# Reading a Helical Interface Around One Tryptophan

## The site and the starting binder

A tryptophan on a helix of the target gives this site its character: a broad, flat aromatic side chain that a binder has to cover. The target is a Hint domain-containing protein from Jannaschia. Hint domains take their name from the Hedgehog and intein proteins in which they were recognized.

Target sequence: MTVMSPGPSSVGIPVMGKLSLRHALPSGSRVLSARGEVLIETLTPDDRVITRDRGMMPVRDVLRLTMPRGAPMVLIPAGAMGRGRPERDVTLPPDQPVVLRDWRARTIFNAREARVAAARLTDGSVIRPVTSSGGTVWCILLDRPSAVYVDGLELVSGALDAMSP

The binder is a minibinder of 83 residues that meets the target with its third and fourth helices.

Starting binder sequence: QDSIEEIERELKEVIRLIKDFFPDDLANELIKETKEVLKVMKNKVEFLKLLAKILRQARENGASEESAAIILRWGMKFMLDNQ

The tryptophan is the target's W103. In the starting design it was covered by the binder's Q57, A58 and N61 from helix 3 and by I71 from helix 4. Further along the same target helix, T107 and I108 met the binder's L50, K53 and I54. The binder's W74, K77 and F78 reached a second patch, which includes the target's I108, F109, A119, L121 and T122. At the edge, the binder's E66, I70 and R73 met the target's D123 and V126.

Each candidate below was the incumbent, meaning the best design so far, with one or two mutations. All structures and binding outcomes here are computed predictions, and only experiments could confirm them.

## Helix 3 and helix 4 over W103

The first candidate carried I to M at position 54, in helix 3 of the binder. It was a far poorer predicted binder than the incumbent, which therefore kept its isoleucine. I54 had rested against the target's T107 and I108. With M54 the model no longer gave a dependable placement of the binder, so no new contacts can be read. Both side chains are hydrophobic, but methionine is longer and more flexible, which may have suited this spot less well.

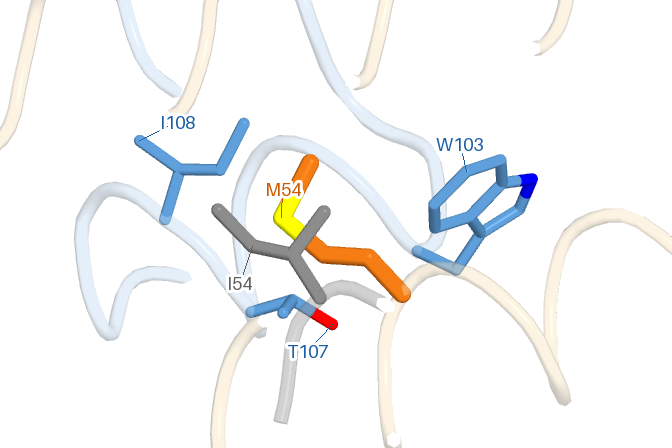
I to M at position 54 of the binder, with the old side chain in gray, the new one in orange and the target's W103, T107 and I108 in blue. Throughout, dashed lines are the polar contacts of just the one model drawn; the discussion ignores those that don't recur across predictions.

Two mutations came together in the next candidate: Q to N at position 57 and I to L at position 71. The pair made a far poorer predicted binder, and neither was kept. In the incumbent, Q57 lay against the target's W103, while I71 touched both W103 and R104. The docked arrangement became unreliable with the pair in place. Asparagine is shorter than glutamine, and leucine is branched differently from isoleucine, but nothing here shows which change mattered more.

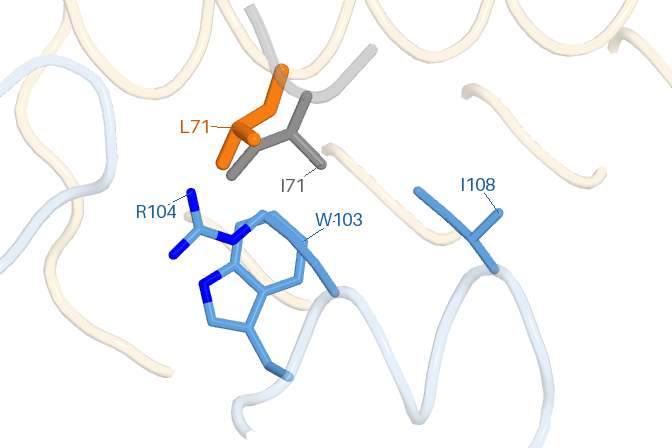
I to L at position 71 of the binder, beside the target's W103, R104 and I108.

## The edge of helix 4, from D123 to A119

R73 sits on helix 4 of the binder, where it touched the target's D123. The candidate with R to G at position 73 was a poorer predicted binder than the incumbent, and the arginine stayed. Glycine made no lasting contact with the target. Having no side chain, it could not replace the positively charged arginine beside the acidic D123, which probably accounts for some of the loss.

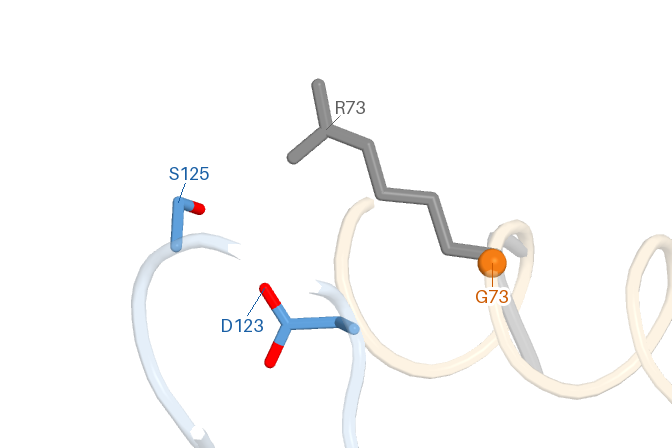
R to G at position 73 of the binder, near the target's D123 and S125.

One turn further along helix 4, the mutation was K to E at position 77. This candidate was a far poorer predicted binder, and the incumbent was unchanged. The lysine side chain had formed hydrogen bonds to the backbone of the target's A119 and to T122. The glutamate version had no trustworthy pose, so its contacts are unknown. The likeliest reason for the decline is the reversal of charge, which removed the group that made those bonds.

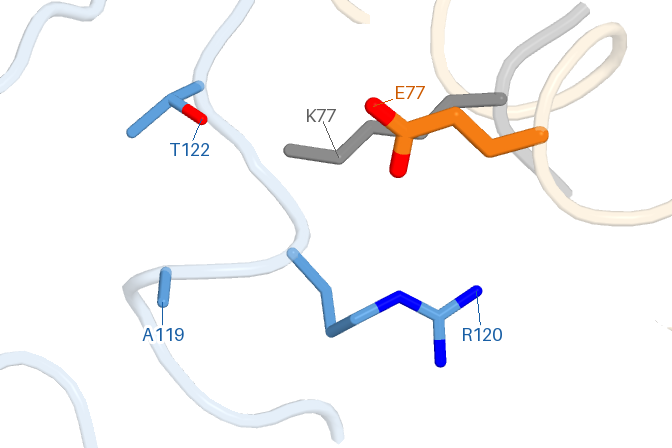
K to E at position 77 of the binder, with the target's A119, R120 and T122.

Position 74 holds the binder's own tryptophan, and the next candidate changed W to Y there. It too was a far poorer predicted binder, so W74 remained. That tryptophan had covered the target's M81, I108 and L121 and had formed a hydrogen bond to the backbone of L121. With tyrosine, the model could not place the binder with any certainty. Tyrosine is also aromatic but smaller, which suggests that aromatic character alone did not meet the need here.

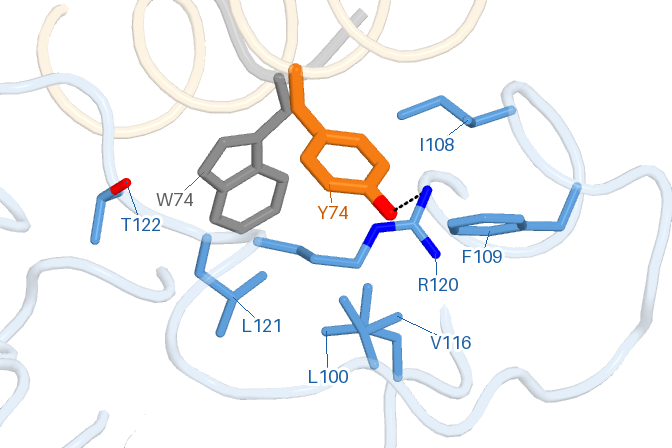
W to Y at position 74 of the binder, among the target's L100, I108, F109, V116, R120, L121 and T122.

A second candidate at position 73 changed R to K. It was a far poorer predicted binder than the incumbent, and R73 was retained again. Lysine keeps the positive charge that arginine had presented to the target's D123, yet the predicted pose was no longer dependable. Charge alone therefore does not explain the result, and the contacts do not show what else the arginine supplied.

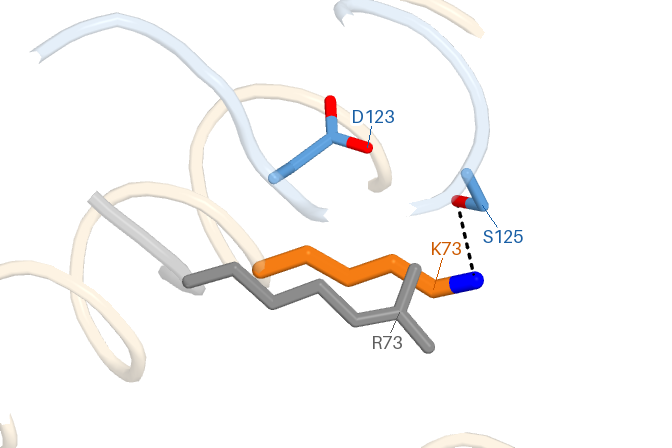
R to K at position 73 of the binder, near the target's D123 and S125.

## Charged positions on the flanks

The following candidate combined K to E at position 53, in helix 3, with E to R at position 66, in helix 4. Together they gave a better predicted binder, and both were carried forward into a new incumbent. The residues touched stayed the same: position 53 still met the target's T107, and position 66 still met V126. The pair moved charge from one place to another while leaving the binder's net charge unchanged. The contacts do not explain the gain, nor do they divide it between the two mutations.

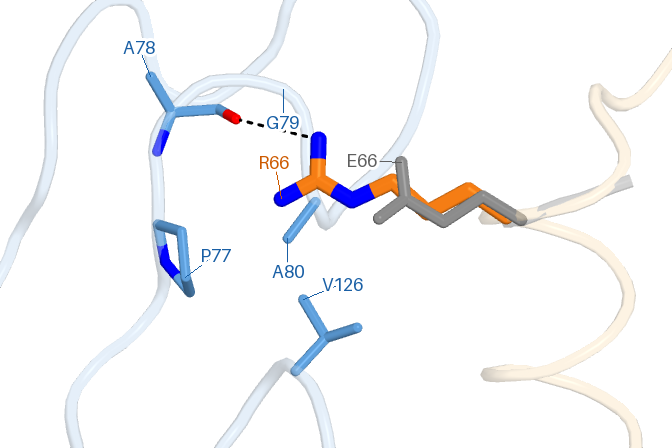
E to R at position 66 of the binder, near the target's P77, A78, G79, A80 and V126.

Helix 1 came next, with E to L at position 10. The candidate was about equal to the incumbent as a predicted binder, so E10 stayed. Neither side chain had a stable contact with the target. Elsewhere, the binder's K77 no longer touched the target's R120, with no clear effect on the outcome. A position this far from the target would be expected to have little direct influence on binding.

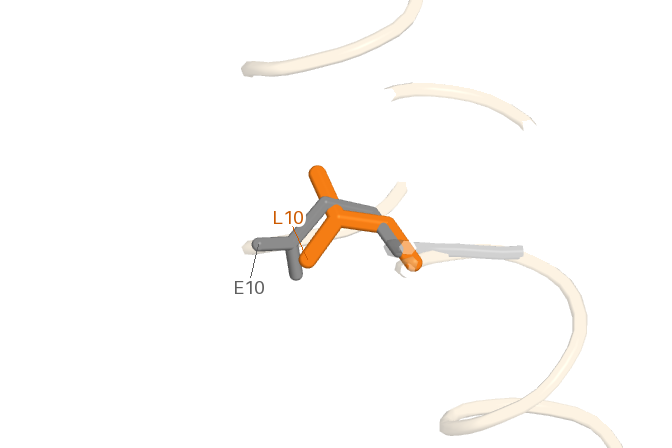
E to L at position 10 of the binder, where no target residue is close enough to be drawn.

Back on helix 4, the mutation was S to E at position 67. This was a better predicted binder, and E67 joined the incumbent. The serine had made no steady contact with the target, whereas the glutamate lay against G82, in one of the target's loops. The longer side chain probably helped by reaching a surface that serine had left uncovered.

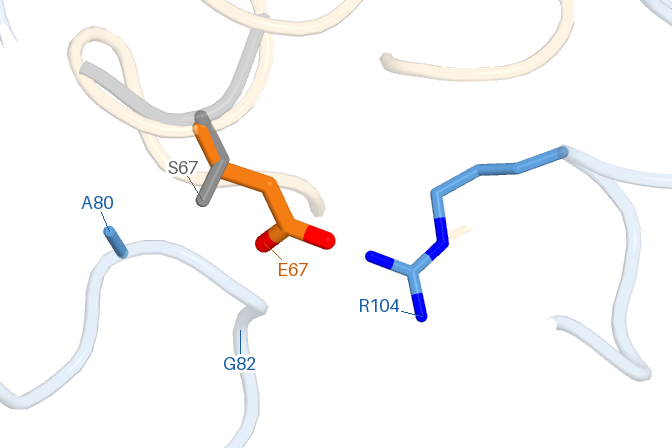
S to E at position 67 of the binder, with the target's A80, G82 and R104.

## Around W103 once more

The next candidate returned to position 71, this time changing I to A. It was a far better predicted binder than the incumbent, and A71 was carried forward. Alanine still touched the target's W103 and R104, as isoleucine had. Around it, the binder's I54 gained a contact with W103 and R66 gained one with A80, while F78 lost its contact with R120. A plausible reading is that the smaller side chain relieved crowding and let its neighbors settle closer to the target.

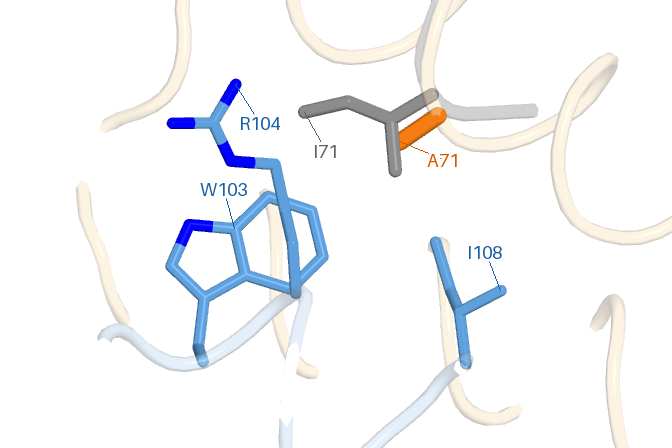
I to A at position 71 of the binder, beside the target's W103, R104 and I108.

At position 61, near the end of helix 3, N was changed to H. As a predicted binder this candidate matched the incumbent closely, and N61 was kept. Asparagine and histidine both rested against the target's W103. Histidine brought an aromatic ring to an aromatic neighbor, but the prediction showed no clear benefit from it.

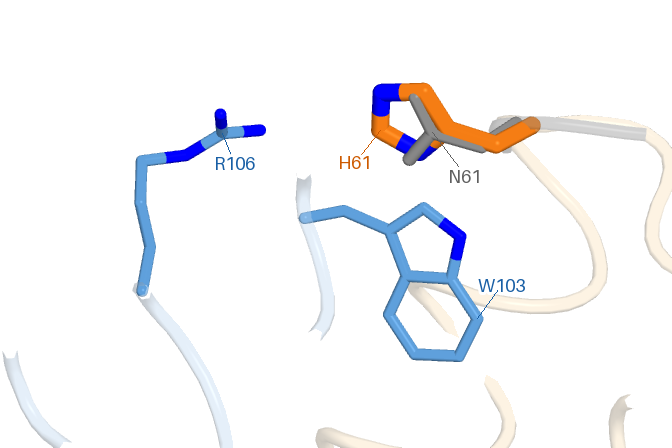
N to H at position 61 of the binder, near the target's W103 and R106.

L to F at position 72 followed, in helix 4 but without a steady target contact. The candidate was neither clearly better nor clearly poorer as a predicted binder, and L72 remained. Phenylalanine made no steady contact with the target either. The added bulk therefore had no direct part in the interface.

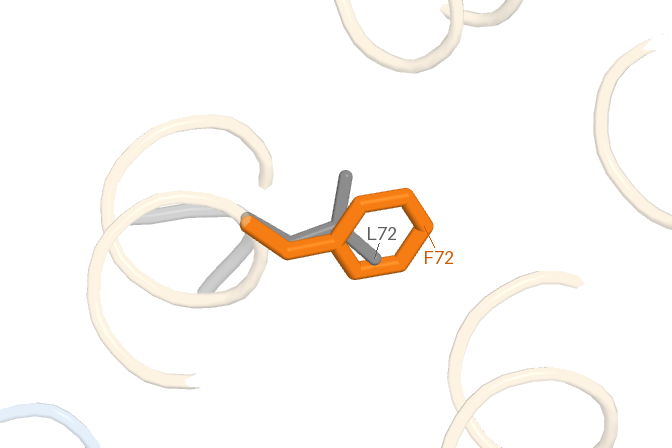
L to F at position 72 of the binder, where no target residue is close enough to be drawn.

## The D123 and V126 side, and surfaces beyond it

I70 of the binder lay against the target's A80, D123 and V126. Changing I to W at position 70 gave a far poorer predicted binder, and the isoleucine stayed. W70 kept D123, gave up A80 and V126, and touched R104, L121 and I127 instead. It also formed a hydrogen bond to the backbone of L121, a bond that the binder's W74 lost. W74 in turn left M81, touched F109 and bonded to the backbone of R120. The large new ring appears to have displaced a tryptophan that was already well placed, so new contacts did not mean a better predicted fit.

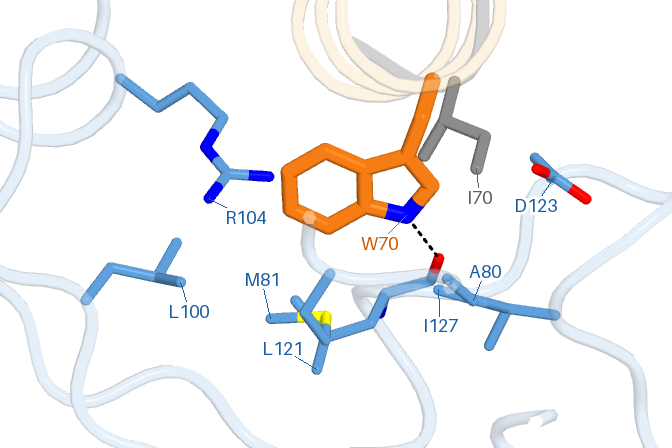
I to W at position 70 of the binder, among the target's A80, M81, L100, R104, L121, D123 and I127.

Another candidate paired I to V at position 7, in helix 1, with N to H at position 61. It was roughly the incumbent's equal as a predicted binder, and neither mutation was adopted. Position 7 had no steady target contact before or after, and H61 again rested against the target's W103 as N61 had. This agrees with the earlier result for histidine alone.

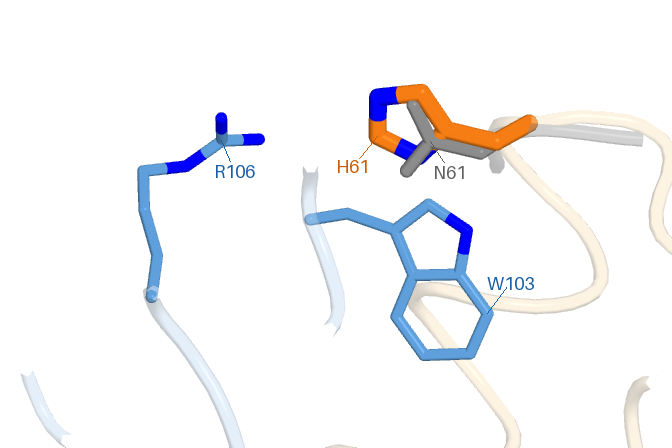
N to H at position 61 of the binder, shown with the target's W103 and R106.

P to S at position 23 altered a binder loop. The outcome was much the same predicted binder, and P23 was kept. Neither residue made a steady contact with the target, so no direct effect on the interface was expected.

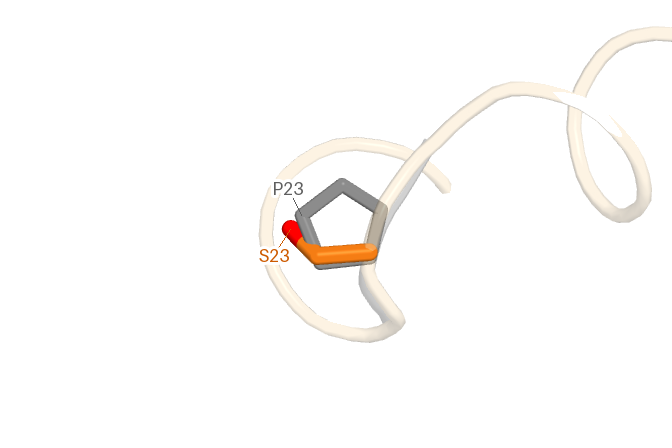
P to S at position 23 of the binder, where no target residue is close enough to be drawn.

In helix 2, the mutation was K to A at position 39. This candidate was again comparable to the incumbent as a predicted binder, and K39 stayed. The change removed a positive charge, but at a place where neither side chain had a steady target contact.

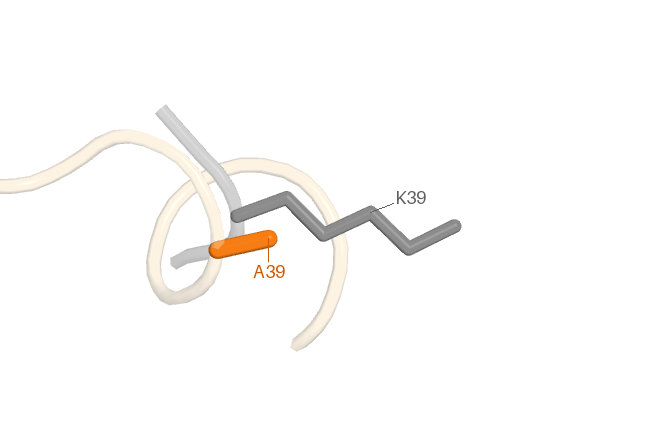
K to A at position 39 of the binder, where no target residue is close enough to be drawn.

## The loop between helices 3 and 4

A63 lies in the loop joining the binder's two interface helices, and it only grazed the target's W103. The candidate with A to E at position 63 was about as good a predicted binder as the incumbent, and the alanine was retained. Glutamate lay against W103, formed a hydrogen bond with it and made a salt bridge with the target's R104. It also came close to the target's D102, which has the same negative charge, and the binder's R66 lost its contact with A80. These costs may have offset the gains.

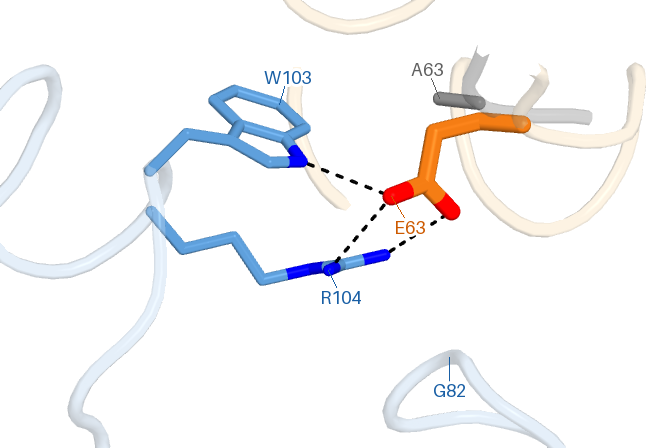
A to E at position 63 of the binder, near the target's G82, W103 and R104.

At the same position, A was then changed to L. This candidate was a far poorer predicted binder, and A63 stayed in place. The leucine made no more than a glancing contact with the target's W103. Nearby, the binder's E53 lost T107, A58 lost W103 and R66 lost A80, while W74 gained F109 and F78 gained N110. Leucine added hydrophobic bulk without the polar contacts that glutamate had made, which may be why the two larger residues fared so differently.

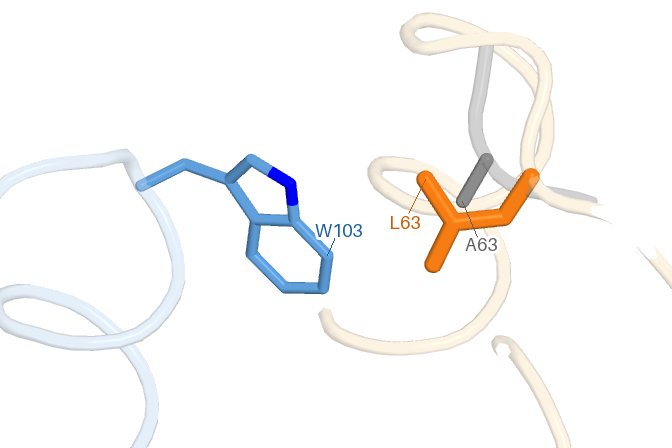
A to L at position 63 of the binder, beside the target's W103.

## The best design

The best design overall was the one that took up I to A at position 71. It differs from the starting binder by four mutations: K to E at position 53, E to R at position 66, S to E at position 67 and I to A at position 71. It was a far better predicted binder than the start, with a confidently modelled interface.

Final binder sequence: QDSIEEIERELKEVIRLIKDFFPDDLANELIKETKEVLKVMKNKVEFLKLLAEILRQARENGASEREAAIALRWGMKFMLDNQ

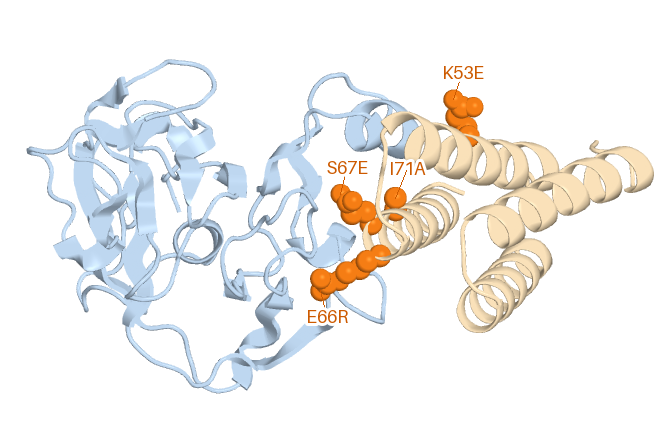
The whole final complex, with the target in pale blue, the binder in pale orange and the side chains that differ from the start as orange spheres.

## What this target wants from a binder

The predictions favor close, well-fitted cover over the target's W103. At position 71 of the binder, small alanine was strongly preferred to isoleucine. Leucine there was tried only alongside Q to N at position 57, so neither of those two changes can be judged alone. Position 54 favored isoleucine over methionine, and position 61 accepted asparagine or histidine equally.

For the patch around the target's I108 and L121, the predictions favor a tryptophan at position 74; tyrosine was not an adequate substitute. Position 70 favored isoleucine, and a second large aromatic there disturbed W74. Position 77 favored lysine, which bonds to A119 and T122, over glutamate.

Beside the target's D123, position 73 favored arginine over both glycine and lysine, so a positive charge by itself was not enough. Glutamate at position 67 was favored for its reach to G82. Glutamate at 53 and arginine at 66 were favored as a pair, and their separate shares remain unknown.

In the loop at position 63, the predictions favor alanine or glutamate and advise against leucine. The binder's L50, A58 and F78 also touch the target, but they were never varied, so their importance is inferred from contacts alone. The single changes tried at positions 10, 23, 39 and 72, away from the target, made little predicted difference, nor did valine at position 7 when paired with histidine at 61. The predictions therefore favor spending design effort on the faces of helices 3 and 4 that meet the target, and judging a mutation by how well the whole interface fits rather than by how many contacts it adds.